# Reading an antibody interface, one change at a time

The target is an XRE family transcriptional regulator from Bacillales, possibly a single domain of it.

Target sequence: MPINGYPKFKSYLVEFGIRQEEVAEILGMSREKLNTILNGRRNADFSMSEIIVLADRFKWSPEDVDRIFFTQNVANMQR

Starting antibody, heavy and light variable domains, each numbered sequentially from its own first residue: VH: EVQLVQSGAEVKKPGASVKVSCKASGYTFTYSVMHWVRQAPGQGLEWMGRIVVYSDDTNYAQKFQGRVTMTRDTSISTAYMELSRLRSDDTAVYYCARAPFEYWGQGTLVTVSS VL: QSVLTQPPSVSEAPRQRVTISCSGSSSNIGSNSVHWYQQLPGKAPKLLIYYDDRRPAGVSDRFSGSKSGTSASLAISGLQSEDEADYYCAARDGDTVYRVFGGGTKLTVL

Here is the predicted structure of the unmutated complex.
Amino acid sequence: MPINGYPKFKSYLVEFGIRQEEVAEILGMSREKLNTILNGRRNADFSMSEIIVLADRFKWSPEDVDRIFFTQNVANMQR
Amino acid sequence: EVQLVQSGAEVKKPGASVKVSCKASGYTFTYSVMHWVRQAPGQGLEWMGRIVVYSDDTNYAQKFQGRVTMTRDTSISTAYMELSRLRSDDTAVYYCARAPFEYWGQGTLVTVSS
Amino acid sequence: QSVLTQPPSVSEAPRQRVTISCSGSSSNIGSNSVHWYQQLPGKAPKLLIYYDDRRPAGVSDRFSGSKSGTSASLAISGLQSEDEADYYCAARDGDTVYRVFGGGTKLTVL
Repeated sequence: MPINGYPKFKSYLVEFGIRQEEVAEILGMSREKLNTILNGRRNADFSMSEIIVLADRFKWSPEDVDRIFFTQNVANMQR
Repeated sequence: EVQLVQSGAEVKKPGASVKVSCKASGYTFTYSVMHWVRQAPGQGLEWMGRIVVYSDDTNYAQKFQGRVTMTRDTSISTAYMELSRLRSDDTAVYYCARAPFEYWGQGTLVTVSS
Repeated sequence: QSVLTQPPSVSEAPRQRVTISCSGSSSNIGSNSVHWYQQLPGKAPKLLIYYDDRRPAGVSDRFSGSKSGTSASLAISGLQSEDEADYYCAARDGDTVYRVFGGGTKLTVL
């Protein structure tokens, strides 16, 4: 569970030119709900099912999923 | 290859119900969102609603609220749209489409006539 | 009554350029990306342009999209007879999961 949202996923989206709006459409959610999750507001996060949906659509390996969603807290601690 | 194959054309009388199926293949159906869109003869596209397959969460256009039900059966990778209390202006081609609308079913003609 | 306004028809000669307009409001086009669909006679709609100006794989670079304010345009250059179709714009409505479509534009290549 991320504490401060998903900065590595946001970076991934920018790098590959994927709009946050597209992610919201893939998951069937409003843009505001997605924004809240991505920025870690109100303790919002992705469910495991939502992460699996994204991994399937973007063809992520398990290593990609781990890097994008589950290792960001370690990197933030080193700031 | 992603495919969405819909059930065949139907003829219904006013007041009846219709249930259109949309069978998915070529991807993991559970990890998807399915939309339903209709098109009356000679008219444009009209969004009806969507279902989030893994959670069974639905949203319907206000026009159809109370008459439409969207469901799915993950064991056979099939989404369903049921429209009740049919009237003549429900005559249309009904499409399923996977979010974000890159794949569409072939359409199902539903004719409502006396 | 479509929420997004498109001209009912446009026509232009082969090899020329045509634009198809799509007019909406601040809550749809003004706040959300615009997508375009091509519908050949008797066929399901096909995604042509997504997120204002992007083409899916397999869509010719003769097709381009743009958006300004609450309006969007689809441009088709080098017109060919196989471009004869209905064209629809679409967008989300507000901050919702709902979709709105234009009324469609029939393109004729004379």

Every structure and every binding outcome described here is a computer prediction, not a laboratory measurement.

## Heavy Y54Q

What happens when heavy Y54, in CDR-H2, becomes glutamine? In the parent sequence, this tyrosine packs against S49 and V53 of the target and hydrogen-bonds to target E50.

No real change in binding is predicted, so the parent sequence keeps Y54. Q54 only skims S49 and V53, and the bond to E50 is gone. Since losing these contacts costs so little, the tyrosine was probably contributing little through them.

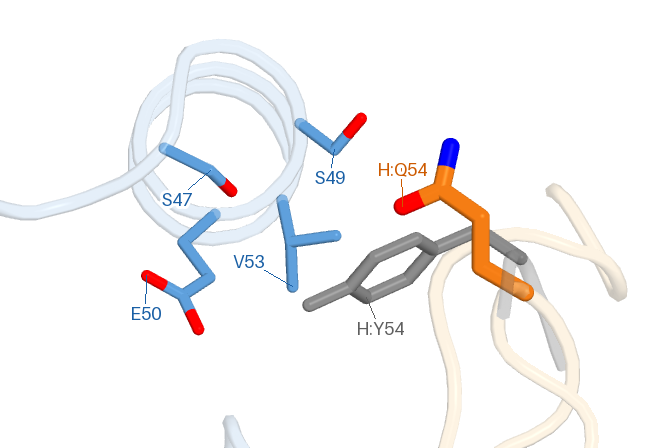
Heavy Y54Q near target S47, S49, E50 and V53, with the old side chain gray, the new one orange and the target's residues blue. Only one of the repeated predictions is pictured each time, with dashes for its possible hydrogen bonds; the text follows the consensus of the predictions, so the two can differ.

## Light R92I

Can an uncharged side chain stand in for light R92, in CDR-L3? The arginine forms a salt bridge with target E25, and its side chain hydrogen-bonds to the backbone of target M29.

The mutant is a better predicted binder, and I92 joins the parent sequence. Isoleucine gives up both polar contacts and packs against E25 instead. A likely reason is that light R99 also pairs with E25, so the glutamate keeps a positive partner while a greasy side chain fills the space at 92.

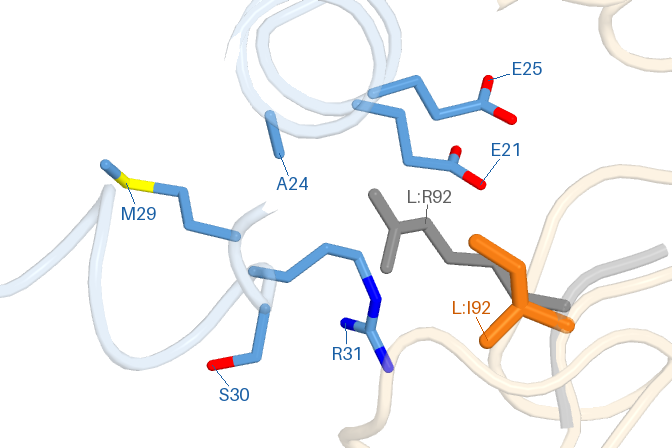
Light R92I near target E21, A24, E25, M29, S30 and R31.

## Heavy R98G

Heavy R98, in CDR-H3, sits close to target R57, positive charge beside positive charge. Does removing the side chain altogether relieve the interface?

It is expected to hurt: the mutant is a poorer predicted binder, and R98 stays. G98 has no lasting contact with the target. Nearby, heavy A99 loses its backbone hydrogen bond to R57, and packing on target G28 passes from heavy V33 to heavy V52. Glycine is the most flexible residue, so a looser loop may outweigh any relief from the like charges.

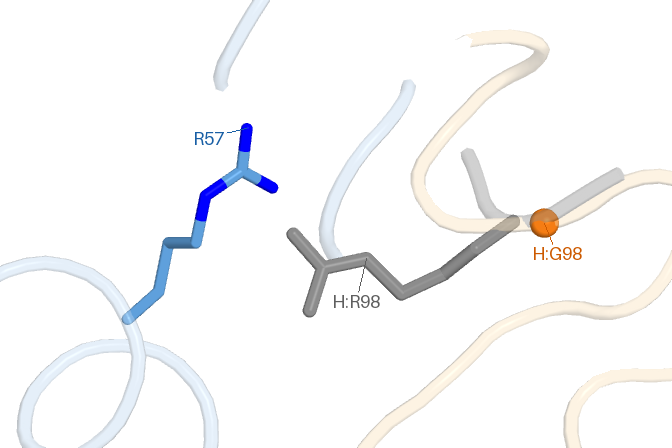
Heavy R98G near target R57.

## Light S33N

How much room is there around light S33, in CDR-L1? This small serine hydrogen-bonds to target R19 and E21 through its side chain, and to E21 again through its backbone. The change to asparagine keeps the position polar but makes it larger.

Binding is predicted to be severely impaired, and S33 stays. The model no longer settles on a trustworthy arrangement of the two proteins, so no new contacts can be read. Asparagine can also hydrogen-bond, which makes its extra bulk the likelier problem.

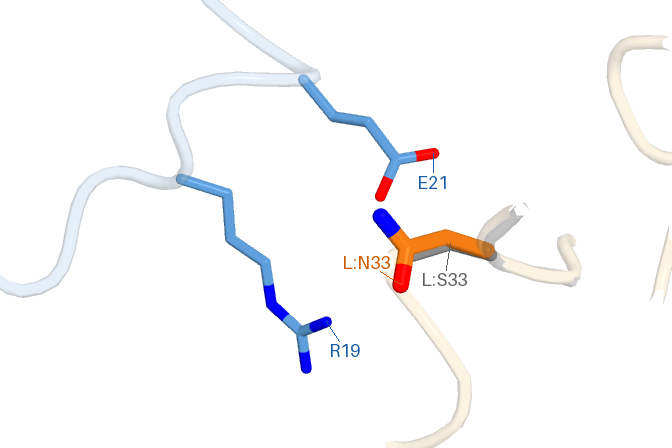
Light S33N, laid onto the earlier design's pose, near target R19 and E21.

## Heavy R98D / light S33H / light Y51H

Could three changes together recast the polar contacts? Heavy R98 lies near target R57, and light S33 bonds to R19 and E21. Light Y51, in CDR-L2, packs on target R19, E21 and E22, hydrogen-bonds to E25, and bonds to R19 through its backbone. The mutant puts aspartate at heavy 98 and histidine at both light positions.

A large predicted loss follows, and the parent sequence is unchanged. Again the modelled complex has no reliable arrangement. On paper, D98 should attract R57, but that promise is not borne out here. Replacing S33 was already very damaging by itself, so it may account for much of the loss; the shares of R98D and Y51H remain unknown.

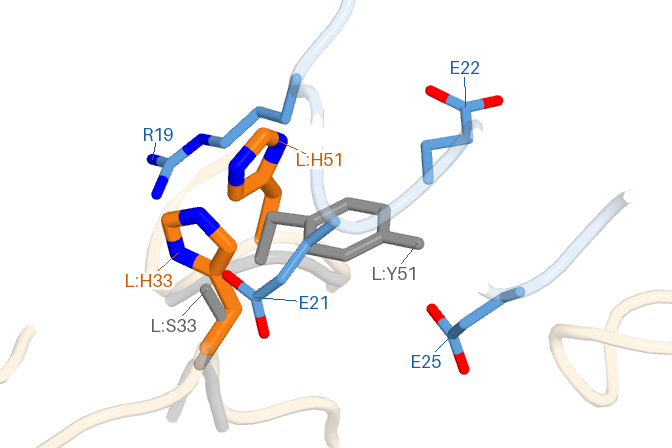
Light Y51H and light S33H, laid onto the earlier design's pose, near target R19, E21, E22 and E25.

## Heavy Y54W

Position 54 of the heavy chain barely noticed glutamine. Does it notice a larger aromatic? Y54 now packs on target S49 and V53, and the change is to tryptophan.

This one is predicted to improve binding, so W54 enters the parent sequence. The new side chain packs on target L27 and V53. Both are hydrophobic, and tryptophan's broader aromatic surface probably suits them better than tyrosine's.

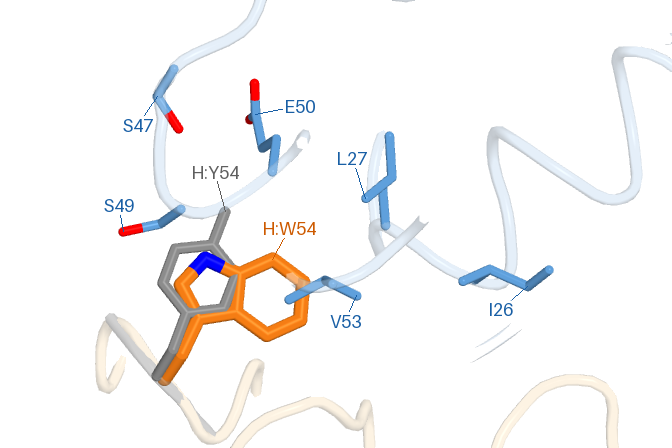
Heavy Y54W near target I26, L27, S47, S49, E50 and V53.

## Light V97S

Light V97, in CDR-L3, packs on target M29, one hydrophobic side chain against another. Is that contact needed, or will a small polar serine do?

The prediction hardly moves, and V97 stays. S97 has no steady contact of its own, and neighboring light D95 loses its contacts with target E32. Light S31 gains a backbone hydrogen bond to target R31, which may partly make up for the losses.

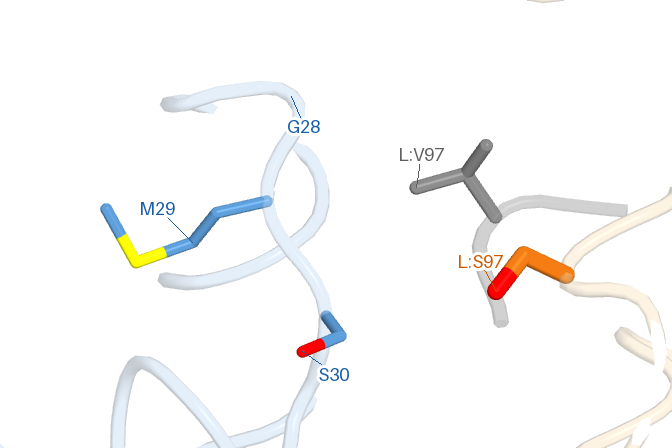
Light V97S near target G28, M29 and S30.

## Heavy S55D

What does a negative charge do at heavy 55, beside W54 in CDR-H2? The serine there has no steady contact with the target.

The mutant is predicted to bind about as well as its parent, which keeps S55. D55 finds no partner either. Heavy T28 loses a hydrogen bond to target D56, with no visible penalty. A side chain this far from the target has little chance to matter directly.

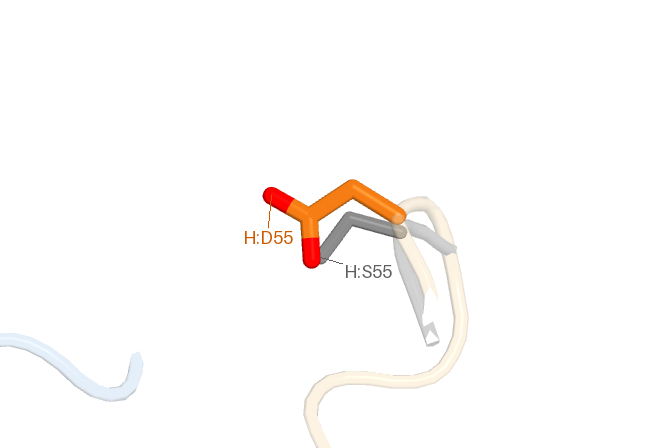
Heavy S55D, with no target residue close enough to be drawn.

## Heavy W54Y / light D95N / light T96S

Heavy W54 packs on target L27 and V53. Light D95 hydrogen-bonds to the backbone of target E32 and packs on that residue, despite their like charges. Light T96 lies only loosely near target S30. What if they become tyrosine, asparagine and serine together?

The mutant is a poorer predicted binder, and none of the three changes is kept. Y54 returns to S49 and V53, leaving L27. N95 holds on to E32 and adds a side-chain hydrogen bond to it, S96 sits as loosely as T96 did, and light S31 gains a backbone bond to R31. Losing tryptophan's hydrophobic contact is a plausible cause, but this mutant cannot separate the three.

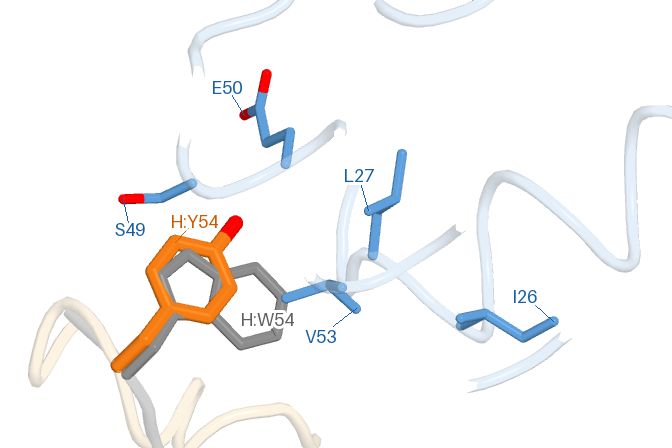
Heavy W54Y near target I26, L27, S49, E50 and V53.

## Heavy A99S

Heavy A99, in CDR-H3, holds target R57 through a backbone hydrogen bond. Does adding a hydroxyl to its side chain buy anything more?

No predicted gain or loss appears, and A99 stays. The backbone bond survives, and the side chain of S99 adds a hydrogen bond to the backbone of target E25. The cost of taking a polar group out of water may cancel that bond's value.

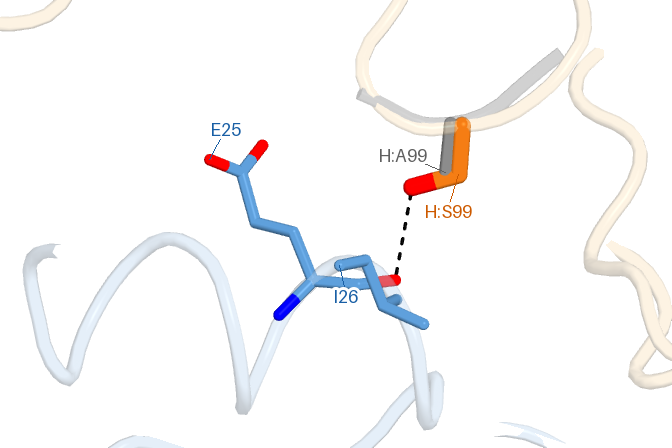
Heavy A99S near target E25 and I26.

## Heavy Y31F

Heavy Y31, in CDR-H1, packs on target I52, V53 and D56. Does it need its hydroxyl, the one thing phenylalanine lacks?

Apparently not: predicted binding is level with the parent sequence, which keeps Y31. F31 packs on the same three residues, although heavy T28 loses its hydrogen bond to D56. The ring seems to supply most of what tyrosine offers here.

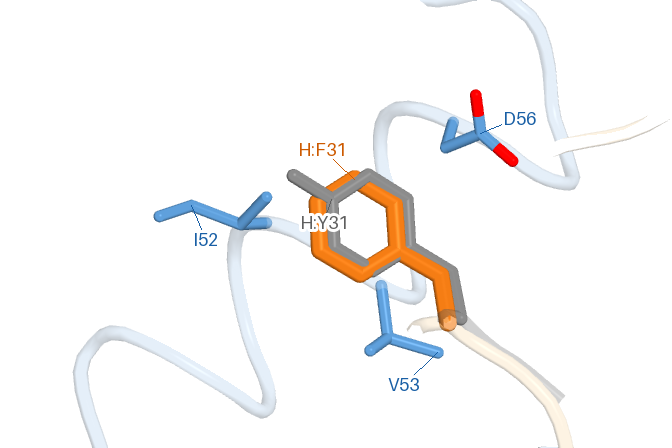
Heavy Y31F near target I52, V53 and D56.

## Light D95N

Now asparagine comes to light 95 alone. Does it help to remove a negative charge that sits close to target E32, when D95 also hydrogen-bonds to that residue's backbone?

The two versions are predicted to be about equal, and D95 stays. N95 still packs on E32 but loses the backbone hydrogen bond, while light S31 gains one to R31. Less repulsion may be balancing the lost bond. The result also makes D95N an unlikely main cause of the earlier triple mutant's loss.

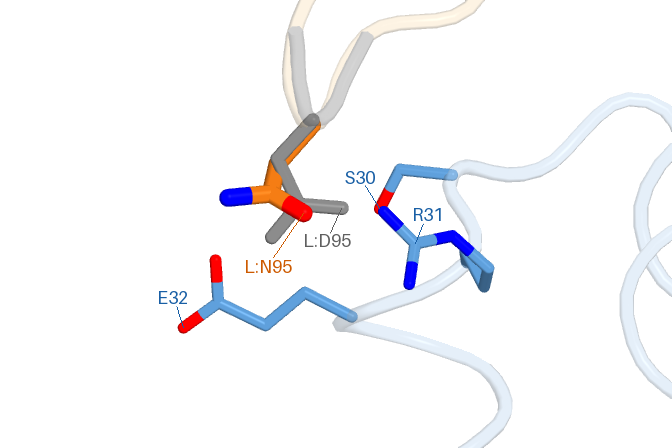
Light D95N near target S30, R31 and E32.

## Heavy Y31N / heavy M34I / light D93E

Can heavy 31 do without an aromatic ring? Y31 packs on I52, V53 and D56, and here it becomes asparagine. Two residues without steady target contacts change as well: heavy M34 to isoleucine and light D93 to glutamate.

Together they are expected to help, and all three changes join the parent sequence. N31 packs on V53 and hydrogen-bonds to D56, while T28 gives up its own bond to D56. Heavy W54 now also packs on S49 and E50. The smaller, polar N31 may suit the acidic D56, but the gain belongs to the trio, since no mutant tests its members singly.

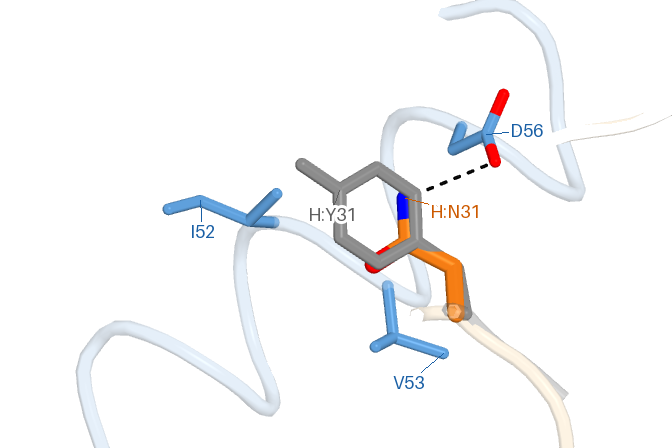
Heavy Y31N near target I52, V53 and D56.

## Heavy N31S / heavy P100G / light S31N

What if N31 shrinks to serine, heavy P100 in CDR-H3 becomes glycine, and light S31 in CDR-L1 becomes asparagine? N31 packs on V53 and bonds to D56, P100 packs on E25, and light S31 lies loosely beside R31.

The trio is predicted to impair binding, and the parent sequence stands. Heavy S31 keeps V53 but loses D56. G100 swaps its packing for a backbone hydrogen bond to E25, and light N31 gains one to R31. Elsewhere, A99 loses its backbone bond to R57, and light I92 no longer packs on E25. Several contacts shift at once, so no single change can be blamed.

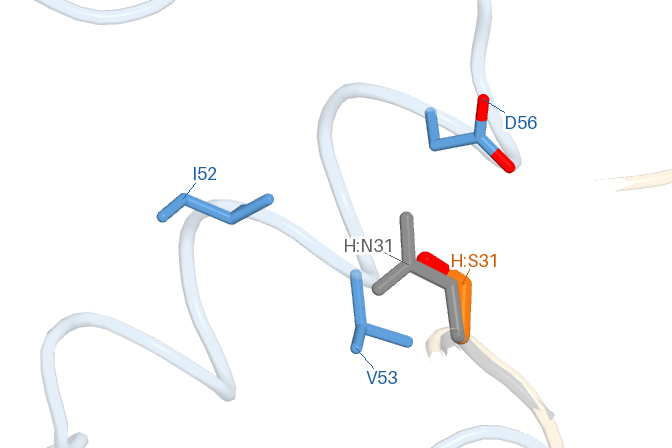
Heavy N31S near target I52, V53 and D56.

## Light N32H

Light N32, in CDR-L1, hydrogen-bonds to target R31. Would a histidine ring serve as well?

Predicted binding stays about where it was, and so does N32. H32 only grazes E21 and R31, without the bond. Light D95 exchanges its hydrogen bond to the backbone of R31 for one to S30. That adjustment may help explain why the loss goes unnoticed.

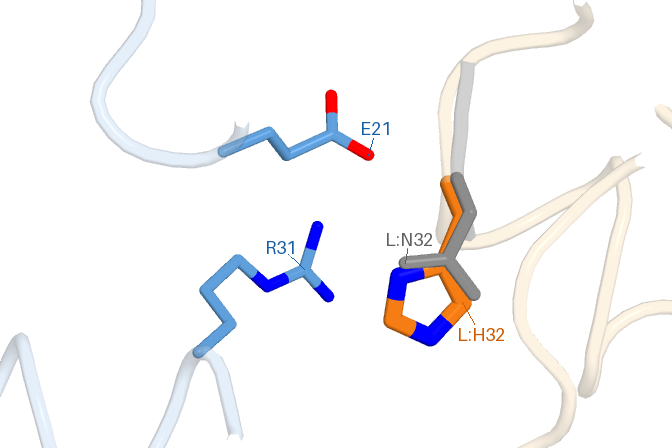
Light N32H near target E21 and R31.

## Heavy W54Y / heavy A99D / heavy P100L

Heavy W54 packs on L27, S49, E50 and V53, A99 bonds to R57 through its backbone, and P100 packs on E25. Can tyrosine, aspartate and leucine do better in their places?

Binding is predicted to be weaker, and the parent sequence keeps all three residues. The new contacts look attractive: Y54 hydrogen-bonds to E50, D99 forms a salt bridge with R57, and L100 packs on E22 and E25. But Y54 no longer reaches L27, and A99's backbone bond is gone. The lost tryptophan is again a reasonable suspect, though the changes are not separated.

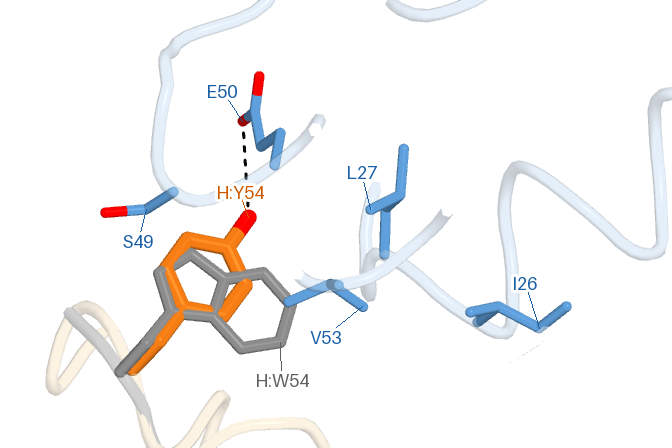
Heavy W54Y near target I26, L27, S49, E50 and V53.

## The design that emerges

The best predicted binder carries light R92I, heavy Y54W and the trio heavy Y31N / heavy M34I / light D93E. It is predicted to bind far better than the starting antibody.

Final sequence: VH: EVQLVQSGAEVKKPGASVKVSCKASGYTFTNSVIHWVRQAPGQGLEWMGRIVVWSDDTNYAQKFQGRVTMTRDTSISTAYMELSRLRSDDTAVYYCARAPFEYWGQGTLVTVSS VL: QSVLTQPPSVSEAPRQRVTISCSGSSSNIGSNSVHWYQQLPGKAPKLLIYYDDRRPAGVSDRFSGSKSGTSASLAISGLQSEDEADYYCAAIEGDTVYRVFGGGTKLTVL

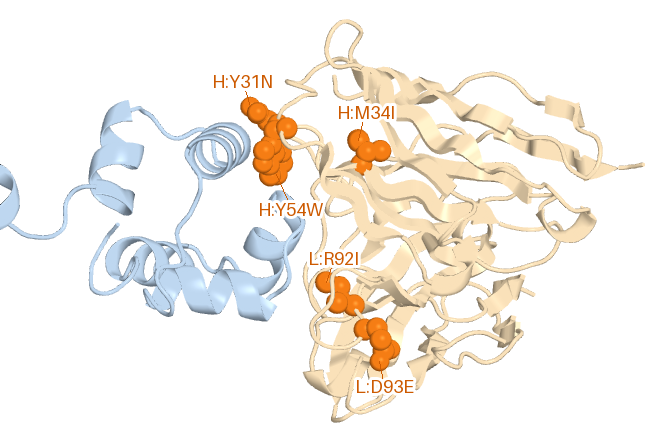
The whole final complex, with the target pale blue, the binder pale orange, and the side chains that differ from the start shown as orange spheres.

## What does this target want from a binder?

At heavy 54, the predictions favor a large aromatic that reaches L27 and V53. Tryptophan beats tyrosine directly, and both mutants that reverse it are poorer, though each carries other changes. Heavy 31 looks adaptable: phenylalanine matches tyrosine, and asparagine appears in a favorable trio.

At light 33, the predictions favor a small serine between R19 and E21; asparagine alone is enough to spoil the modelled complex. At light 92, they favor isoleucine over arginine, with light R99 still pairing with E25. Heavy R98 is best kept, despite its closeness to R57, since glycine is predicted to hurt.

The target's charged residues also find partners in the final model: light D52 pairs with R19, and heavy E102 with R57. Neither position was varied, so their importance is inferred from contacts alone. Light Y51 and heavy P100 changed only in poorer combinations, which makes keeping them the cautious choice.

Heavy 55 and 99 and light 32, 95 and 97 each tolerate the single change tried, with little predicted effect. What the predictions advise against is extra bulk at light 33, loss of the heavy 98 side chain, and trust in a new hydrogen bond or salt bridge merely because it appears.